# Mutations at the interface of a minibinder with an ArsR family regulator

The starting design was a three-helix minibinder of 79 residues, set against a helical surface of a DNA-binding ArsR family transcriptional regulator from an unclassified Ochrobactrum.

Target sequence: MSENDIFKALADPTRRAIYEKLATGSLNASALREGMEISQPAMSQHLAVLRGASLVREEKRGRFVNYEVDPDGLALMAQWLMKYRAYWPARIDALKDLLKDMDQ

Starting design: SKLAEEVLEKFREAIAVMKEVAKNDPEFQEYLKERQEIYRRVRGDSGISDRLLRKILPVVSLIKELSEVAAFILRILNQ

Predicted structure:
């Protein structure tokens, strides 16, 4: 999985909220939805994206599925943050160049 | 115009988040200080065309999203 998967997964504030709930403990999809106004299909889709980014993993307990944070995701998030610091200056410089065209 | 105000507000928010991410990095903080001057210059210019603002808005929106993700990750890693 690439660092781009991390950004895509965490750009959505709902997925950030889901991750934070799971950071406090393992939960099934029904418990995750408590206090969130999202449908069961939407939650399932969010969890699939988080799993695809290695941020969340399934824990199967018999016929029930719980979700928990994936420890591998911490290293990937740290790696993305390091690239973000290198990425920021270039994007701000691009914006600076656009704004110079207004300074006639 | 409403578009100009939207662009400026998103840029201001991005700068604020960026300062939070970099608050313990003095070299990066000095770098950001130079970029805050961009915000002040744009804020003082009332003649920005809609065509130019439409080119800027996607860049500012991306910067804002990146800043939000960076702030989130930093919060998680510091727990």
């Amino acid at each position: 999985m690439s660092e781009n998967d991390i950004f895509k997964a965490l750009a959505d504030p709902t997925r950030r909220a889901i991750y934070e709930k799971l950071a406090t403990g393992s939960l099934n999809a029904s418990a995750l939805r408590e206090g969130m106004e999202i449908s069961q299909p939407a939650m399932s889709q969010h969890l699939a994206v988080l799993r695809g980014a290695s941020l969340v993993r399934e824990e199967k307990r018999g016929r029930f599925v719980n979700y928990e944070v994936d420890p591998d995701g911490l290293a990937l998030m740290a790696q993305w943050l390091m690239k973000y610091r290198a990425y920021w200056p270039a994007r701000i410089d691009a914006l600076k160049d656009l704004l110079k065209d207004m300074d006639q | 115009s409403k578009l100009a105000e939207e662009v400026l507000e998103k840029f201001r928010e991005a700068i604020a988040v960026m300062k939070e991410v970099a608050k313990n990095d003095p070299e990066f903080q000095e770098y950001l200080k130079e970029r805050q001057e961009i915000y002040r210059r744009v804020r003082g210019d009332s003649g920005i065309s809609d065509r130019l603002l439409r080119k800027i808005l996607p860049v500012v929106s991306l910067i804002k999203e990146l800043s939000e993700v960076a702030a989130f990750i930093l919060r998680i890693l510091n727990q």

Binder helix 3 supplied most of the interface, placing Val69, Phe72 and Ile73 against a patch around target Phe7, Leu10, Tyr19 and Trp80. Helices 1 and 2 met the target's C-terminal stretch, including Trp88 and Leu95. All structures came from modelling, and effects on binding were computed from them rather than measured.

Each mutant was compared with the reference, the best design up to that point. Mutated positions belong to the binder, and their contact partners to the target.

## Arg35Leu

Arg35, in helix 2, had no steady contact with the target. Predicted binding was greatly improved by leucine, and this mutant became the reference. Leu35 packed against Ile92, while binder Tyr31 gained contact with Trp88. A nonpolar side chain probably suited this hydrophobic surface better than an unpaired charge.

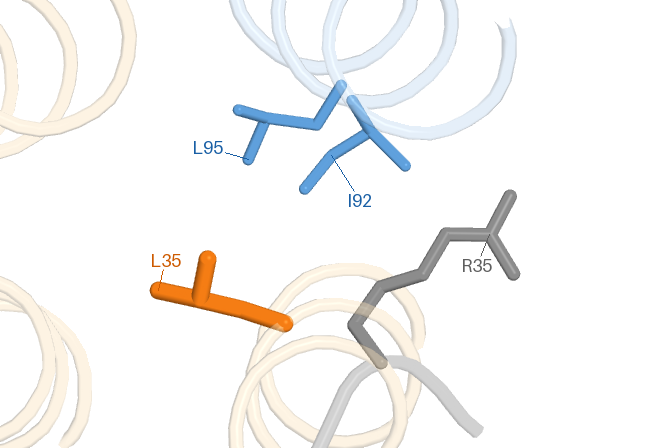
Arg35Leu near target Ile92 and Leu95, with the old side chain gray, the new one orange and target residues blue. In every panel, a dashed line is a polar contact in that particular model; a bond that most other predictions lack is treated as absent in the text.

## Arg41Gln and Glu68Leu

Arg41 rested on Leu99, and Glu68 only grazed Arg16. Predicted binding was unchanged, so the reference stood. Both replacements made only glancing contacts, apparently adding little.

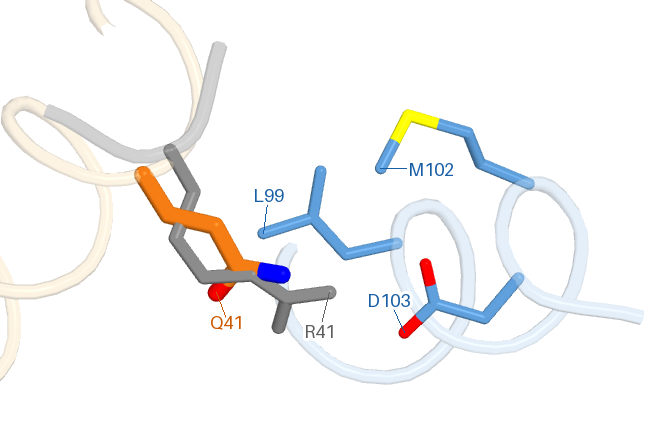
Arg41Gln with target Leu99, Met102 and Asp103.

## Tyr31Leu and Ile73Met

Tyr31 lay against Trp88 and Pro89, and Ile73 against Leu10, Met77, Trp80 and Leu81. The pair was predicted to be tolerated but was not retained. Both positions kept their partners, and Met73 also reached Ile6, suggesting that other hydrophobic shapes could serve here.

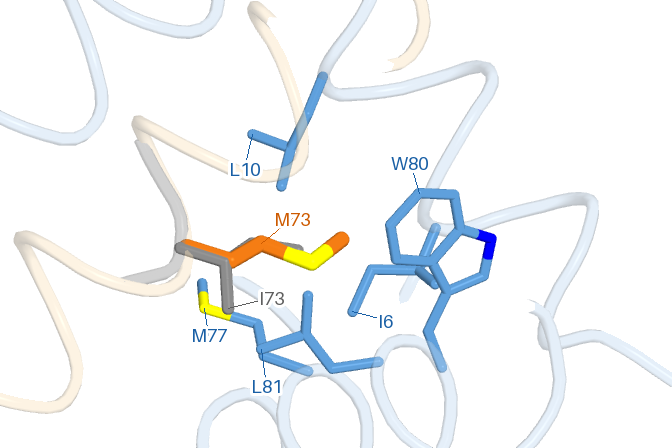
Ile73Met among target Ile6, Leu10, Met77, Trp80 and Leu81.

## Ser67Leu and Leu77Ile

In helix 3, Ser67 hydrogen-bonded to Trp88, and Leu77 touched Leu74 and Ala78. The mutant was predicted to bind about as well as the reference and was set aside. Leu67 packed against Trp88, whereas Ile77 kept only Ala78, so gains and losses may have cancelled.

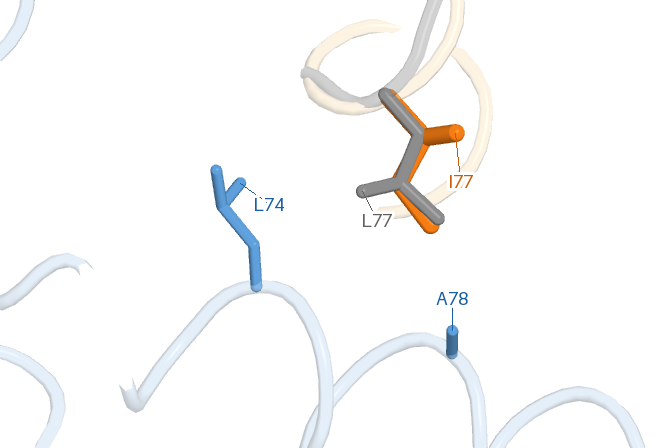
Leu77Ile beside target Leu74 and Ala78.

## Ser67Ala

Alanine removed the hydroxyl through which Ser67 bonded to Trp88. Predicted binding held steady, and the reference was kept. Ala67 scarcely reached the ring, implying that the hydrogen bond had contributed little.

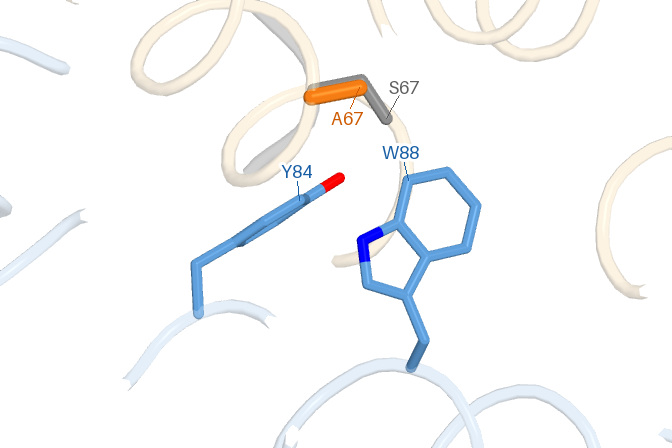
Ser67Ala with target Tyr84 and Trp88.

## Leu52Val

Leu52, early in helix 3, contacted Leu98 and Met102. Valine was predicted to be tolerated, without displacing the reference. It merely brushed Leu98 and Asp101, so close packing at this position seemed dispensable.

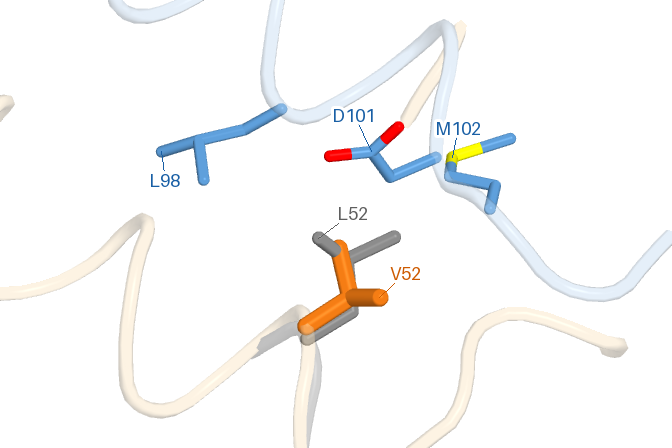
Leu52Val near target Leu98, Asp101 and Met102.

## Phe28Gln and Leu62Glu

Phe28 in helix 2 lay against Arg85 and Trp88, and Leu62 in helix 3 against Phe7 and Arg91. Together the mutations were predicted to improve binding, and both were carried forward. Gln28 hydrogen-bonded to Trp88, and Glu62 formed a salt bridge with Arg91. Either polar pairing could have helped.

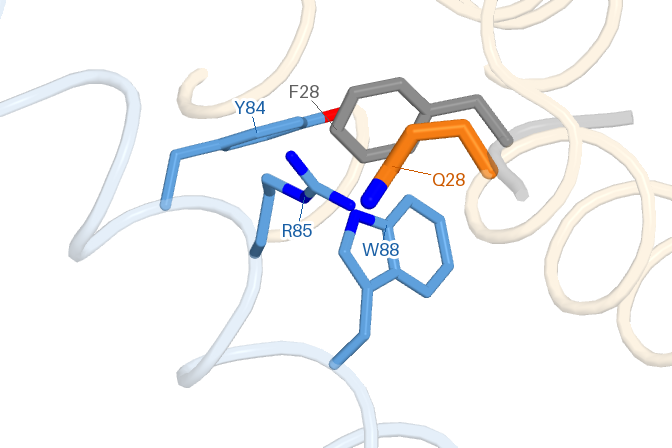
Phe28Gln with target Tyr84, Arg85 and Trp88.

## Val21Ala, Tyr31Ile, Ile38Val and Arg41Lys

Val21 touched Tyr84; Tyr31, Trp88 and Pro89; and Ile38, Leu95 and Leu99. Arg41 lay on Leu99 and paired with Asp103. Predicted binding was reduced, and the mutant was discarded. Ala21 nearly lost Tyr84, Ile31 exchanged Pro89 for Ile92, and Lys41 lacked the salt bridge. The smaller side chains may have fitted less closely, despite contacts gained elsewhere.

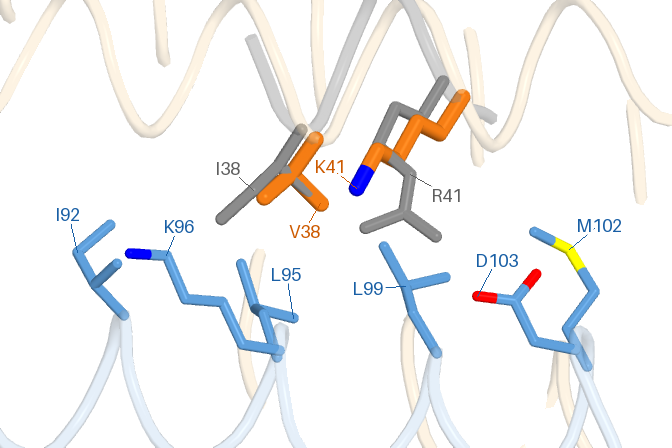
Ile38Val and Arg41Lys along target Ile92, Leu95, Lys96, Leu99, Met102 and Asp103.

## Ile63Met

Ile63, midway along helix 3, contacted Trp88 and Arg91. Methionine was predicted to be advantageous and entered the reference. Met63 packed against Arg91 and Ile92, while binder Leu35 and Val59 gained contacts with Ile92 and Arg91, respectively. Its flexible, unbranched chain may have let the helices settle together more closely.

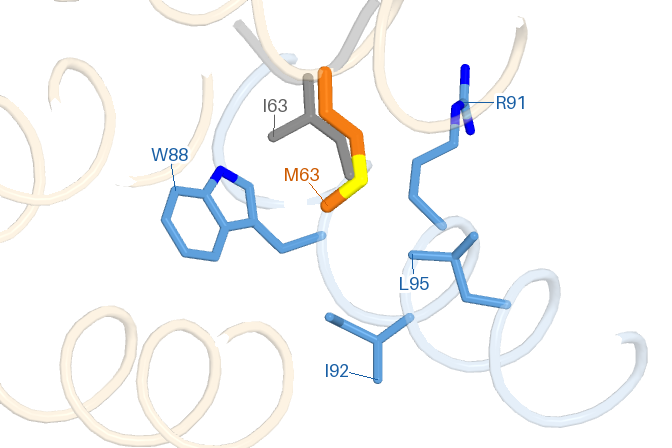
Ile63Met among target Trp88, Arg91, Ile92 and Leu95.

## Glu27Arg

Glu27, in helix 2, formed a salt bridge with Arg85. Reversing its charge left predicted binding unchanged, and glutamate stayed. Arg27 found no steady partner, which suggested that the bridge was of little net value.

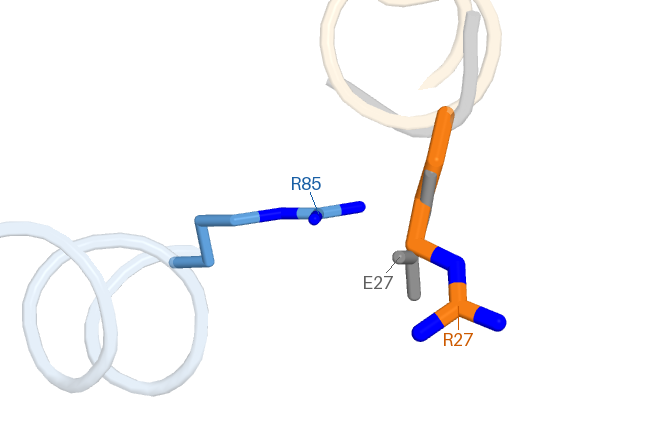
Glu27Arg near target Arg85.

## Gln28Leu, Glu34Lys, Leu35Met and Leu66Met

Gln28 rested on Trp88, Glu34 and Leu35 on Ile92, and Leu66 on Phe7, Trp80, Tyr84 and Tyr87. Glu34 also paired with Lys96. By the model, this mutant was about as likely to bind as the reference, which remained in place. Leu28 and Met66 kept the same partners, Met35 shifted to Leu95, and Lys34 brought a like charge near Lys96. Added packing elsewhere may have offset that repulsion.

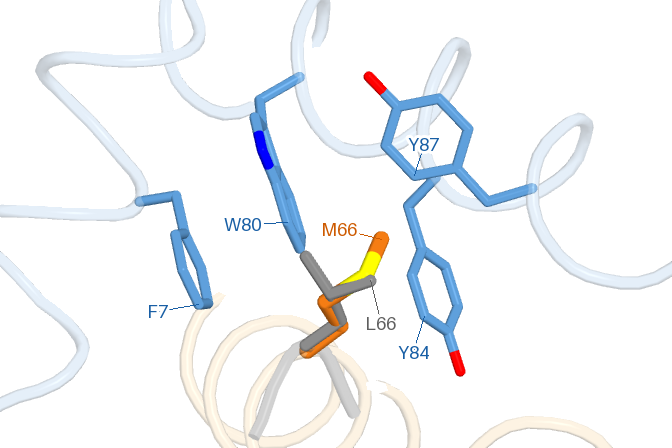
Leu66Met with target Phe7, Trp80, Tyr84 and Tyr87.

## Leu35Pro

Leu35 lay against Ile92. Proline was predicted to impair binding and was rejected. Pro35 still touched Ile92, but binder Glu27 lost its bridge to Arg85 and Gln28 left Trp88. Lacking a backbone amide hydrogen, proline probably distorted helix 2.

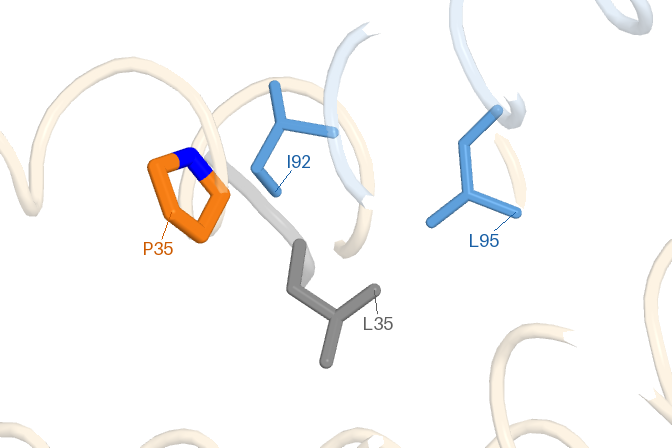
Leu35Pro beside target Ile92 and Leu95.

## Leu3Met, Gln28Tyr, Leu66Glu and Ser67Ala

Leu3 had no steady partner, Gln28 touched Trp88, Leu66 sat among Phe7, Trp80, Tyr84 and Tyr87, and Ser67 now hydrogen-bonded to Tyr84. The mutant was predicted to bind better and became the reference.

Tyr28 spread across Tyr84, Arg85 and Trp88. Glu66 lost Trp80 but kept the other aromatic partners and formed a salt bridge with Arg91. Met3 stayed off the interface, and Ala67 only skimmed Tyr84. The broad ring and the new charge pair were plausible contributors, though neither was tested alone.

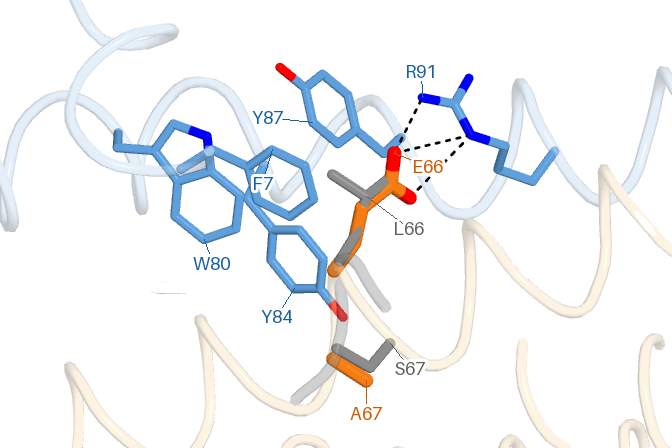
Leu66Glu and Ser67Ala with target Phe7, Trp80, Tyr84, Tyr87 and Arg91.

## Arg12Lys, Met18Leu, Tyr28Gly and Lys55Arg

Arg12 made no lasting contact, Met18 touched Trp88, Tyr28 covered Tyr84, Arg85 and Trp88, and Lys55 met Leu98. The combination was predicted to be damaging and was dropped. Leu18 kept its partner and Arg55 added a salt bridge to Asp101, but Gly28 hardly reached Trp88. Loss of the ring, together with glycine's low helix propensity, was a likely cause, although not isolated.

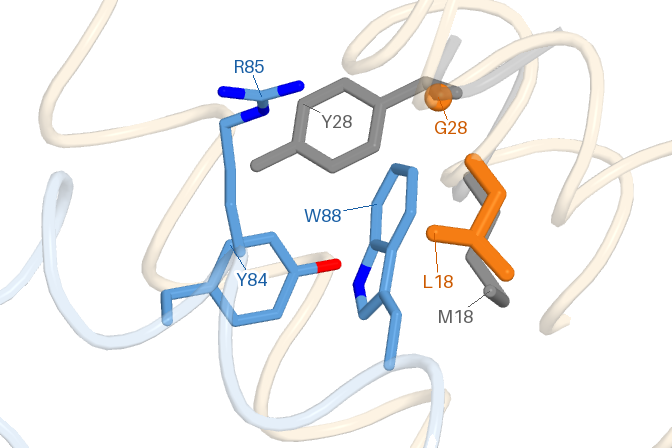
Tyr28Gly and Met18Leu near target Tyr84, Arg85 and Trp88.

## Ile48Tyr

Ile48, in the loop before helix 3, had no steady partner in the reference. Predicted binding was essentially the same with tyrosine, which was not adopted. Tyr48 reached Met102, a contact perhaps too peripheral to matter.

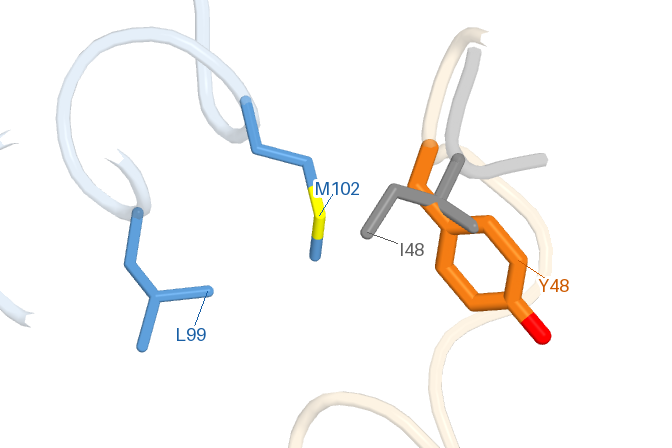
Ile48Tyr with target Leu99 and Met102.

## Leu35Phe

By this stage Leu35 only grazed Ile92 and Leu95. Phenylalanine was predicted to be tolerated, and leucine remained. The ring packed against both residues, but binder Phe11 lost Leu95, so the extra bulk may simply have redistributed the packing.

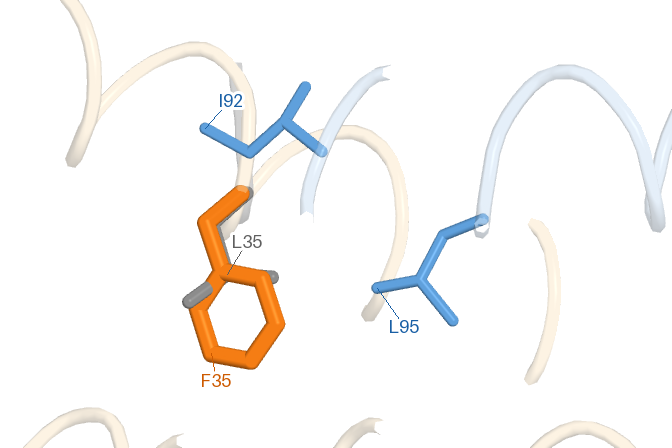
Leu35Phe beside target Ile92 and Leu95.

## Tyr31Arg and Val60Ile

Tyr31 contacted Trp88, Pro89 and Ile92, while Val60 touched Leu95. By the model, the mutant was less likely to bind, and it was not kept. Arg31 lost Ile92, and Ile60 had no steady partner. Either a charge on this nonpolar surface or poorer packing at Leu95 could have been responsible.

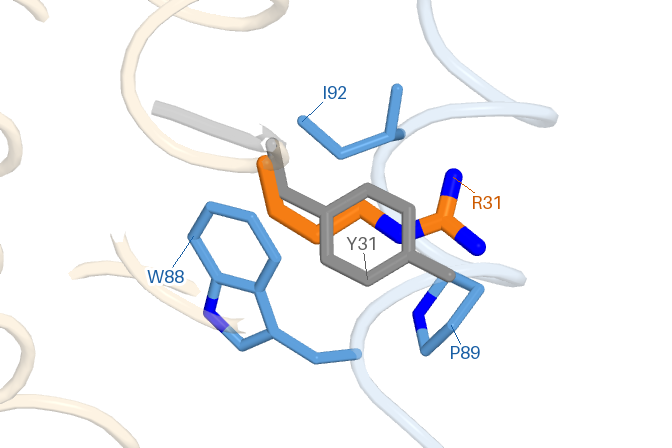
Tyr31Arg with target Trp88, Pro89 and Ile92.

## Glu34Gln and Val59Trp

Glu34 touched Ile92 and paired with Lys96, and Val59 lay against Arg91 and Leu95. This mutant was predicted to bind worse, leaving the reference intact. Gln34 replaced the salt bridge with a hydrogen bond, Trp59 kept only Leu95, and binder Val21 and Ala22 lost Trp88. Since an earlier mutant had tolerated lysine at position 34, tryptophan's bulk seemed the likelier cause.

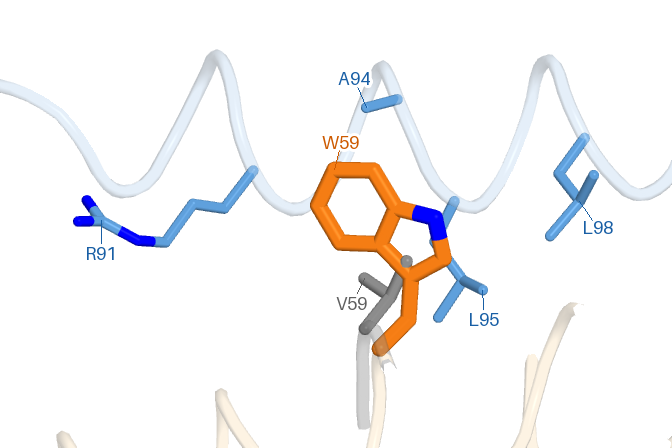
Val59Trp near target Arg91, Ala94, Leu95 and Leu98.

## Glu62Leu

Glu62 formed a salt bridge with Arg91. Restoring the original leucine made no appreciable difference to predicted binding, and glutamate was retained. Leu62 packed against Phe7 and Arg91, which may have compensated, particularly with binder Glu66 also available to pair with Arg91.

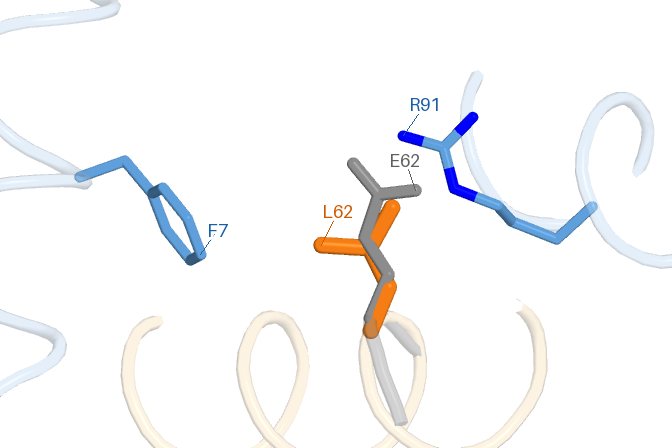
Glu62Leu with target Phe7 and Arg91.

## The final design and the target's preferences

The best design carried Leu3Met, Phe28Tyr, Arg35Leu, Leu62Glu, Ile63Met, Leu66Glu and Ser67Ala. It was predicted to bind far better than the starting design, with a confidently modelled interface.

Final design: SKMAEEVLEKFREAIAVMKEVAKNDPEYQEYLKELQEIYRRVRGDSGISDRLLRKILPVVSEMKEEAEVAAFILRILNQ

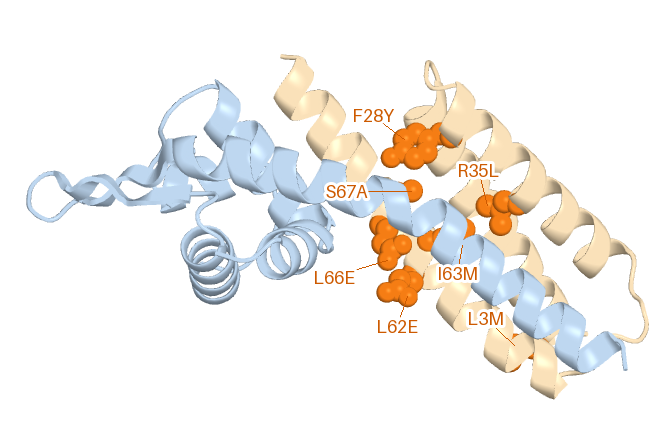
The final complex, with the target pale blue, the binder pale orange and side chains that differ from the start as orange spheres.

The predictions favored hydrophobic coverage of target Trp88, Ile92 and Leu95. The clearest evidence supported leucine at binder position 35, where phenylalanine also served, and methionine at 63. Tyrosines at 28 and 31 and compact valines at 59 and 60 were supported only by combined mutations. So was an acidic partner for target Arg91 at 62 or 66, and Glu62 was replaceable once Glu66 was present. Binder Val69, Phe72 and Ile73 provided nonpolar packing around target Leu10 in both the starting and final designs, although their necessity was not tested.

The predictions disfavored arginine or proline at 35 and combinations that put glycine at 28, arginine at 31 or tryptophan at 59, or that shrank several contacting side chains at once. Changes at 27, 48, 52 and 67 mattered little. Overall, they favored intact helices bearing closely fitted nonpolar side chains, with complementary charge alongside.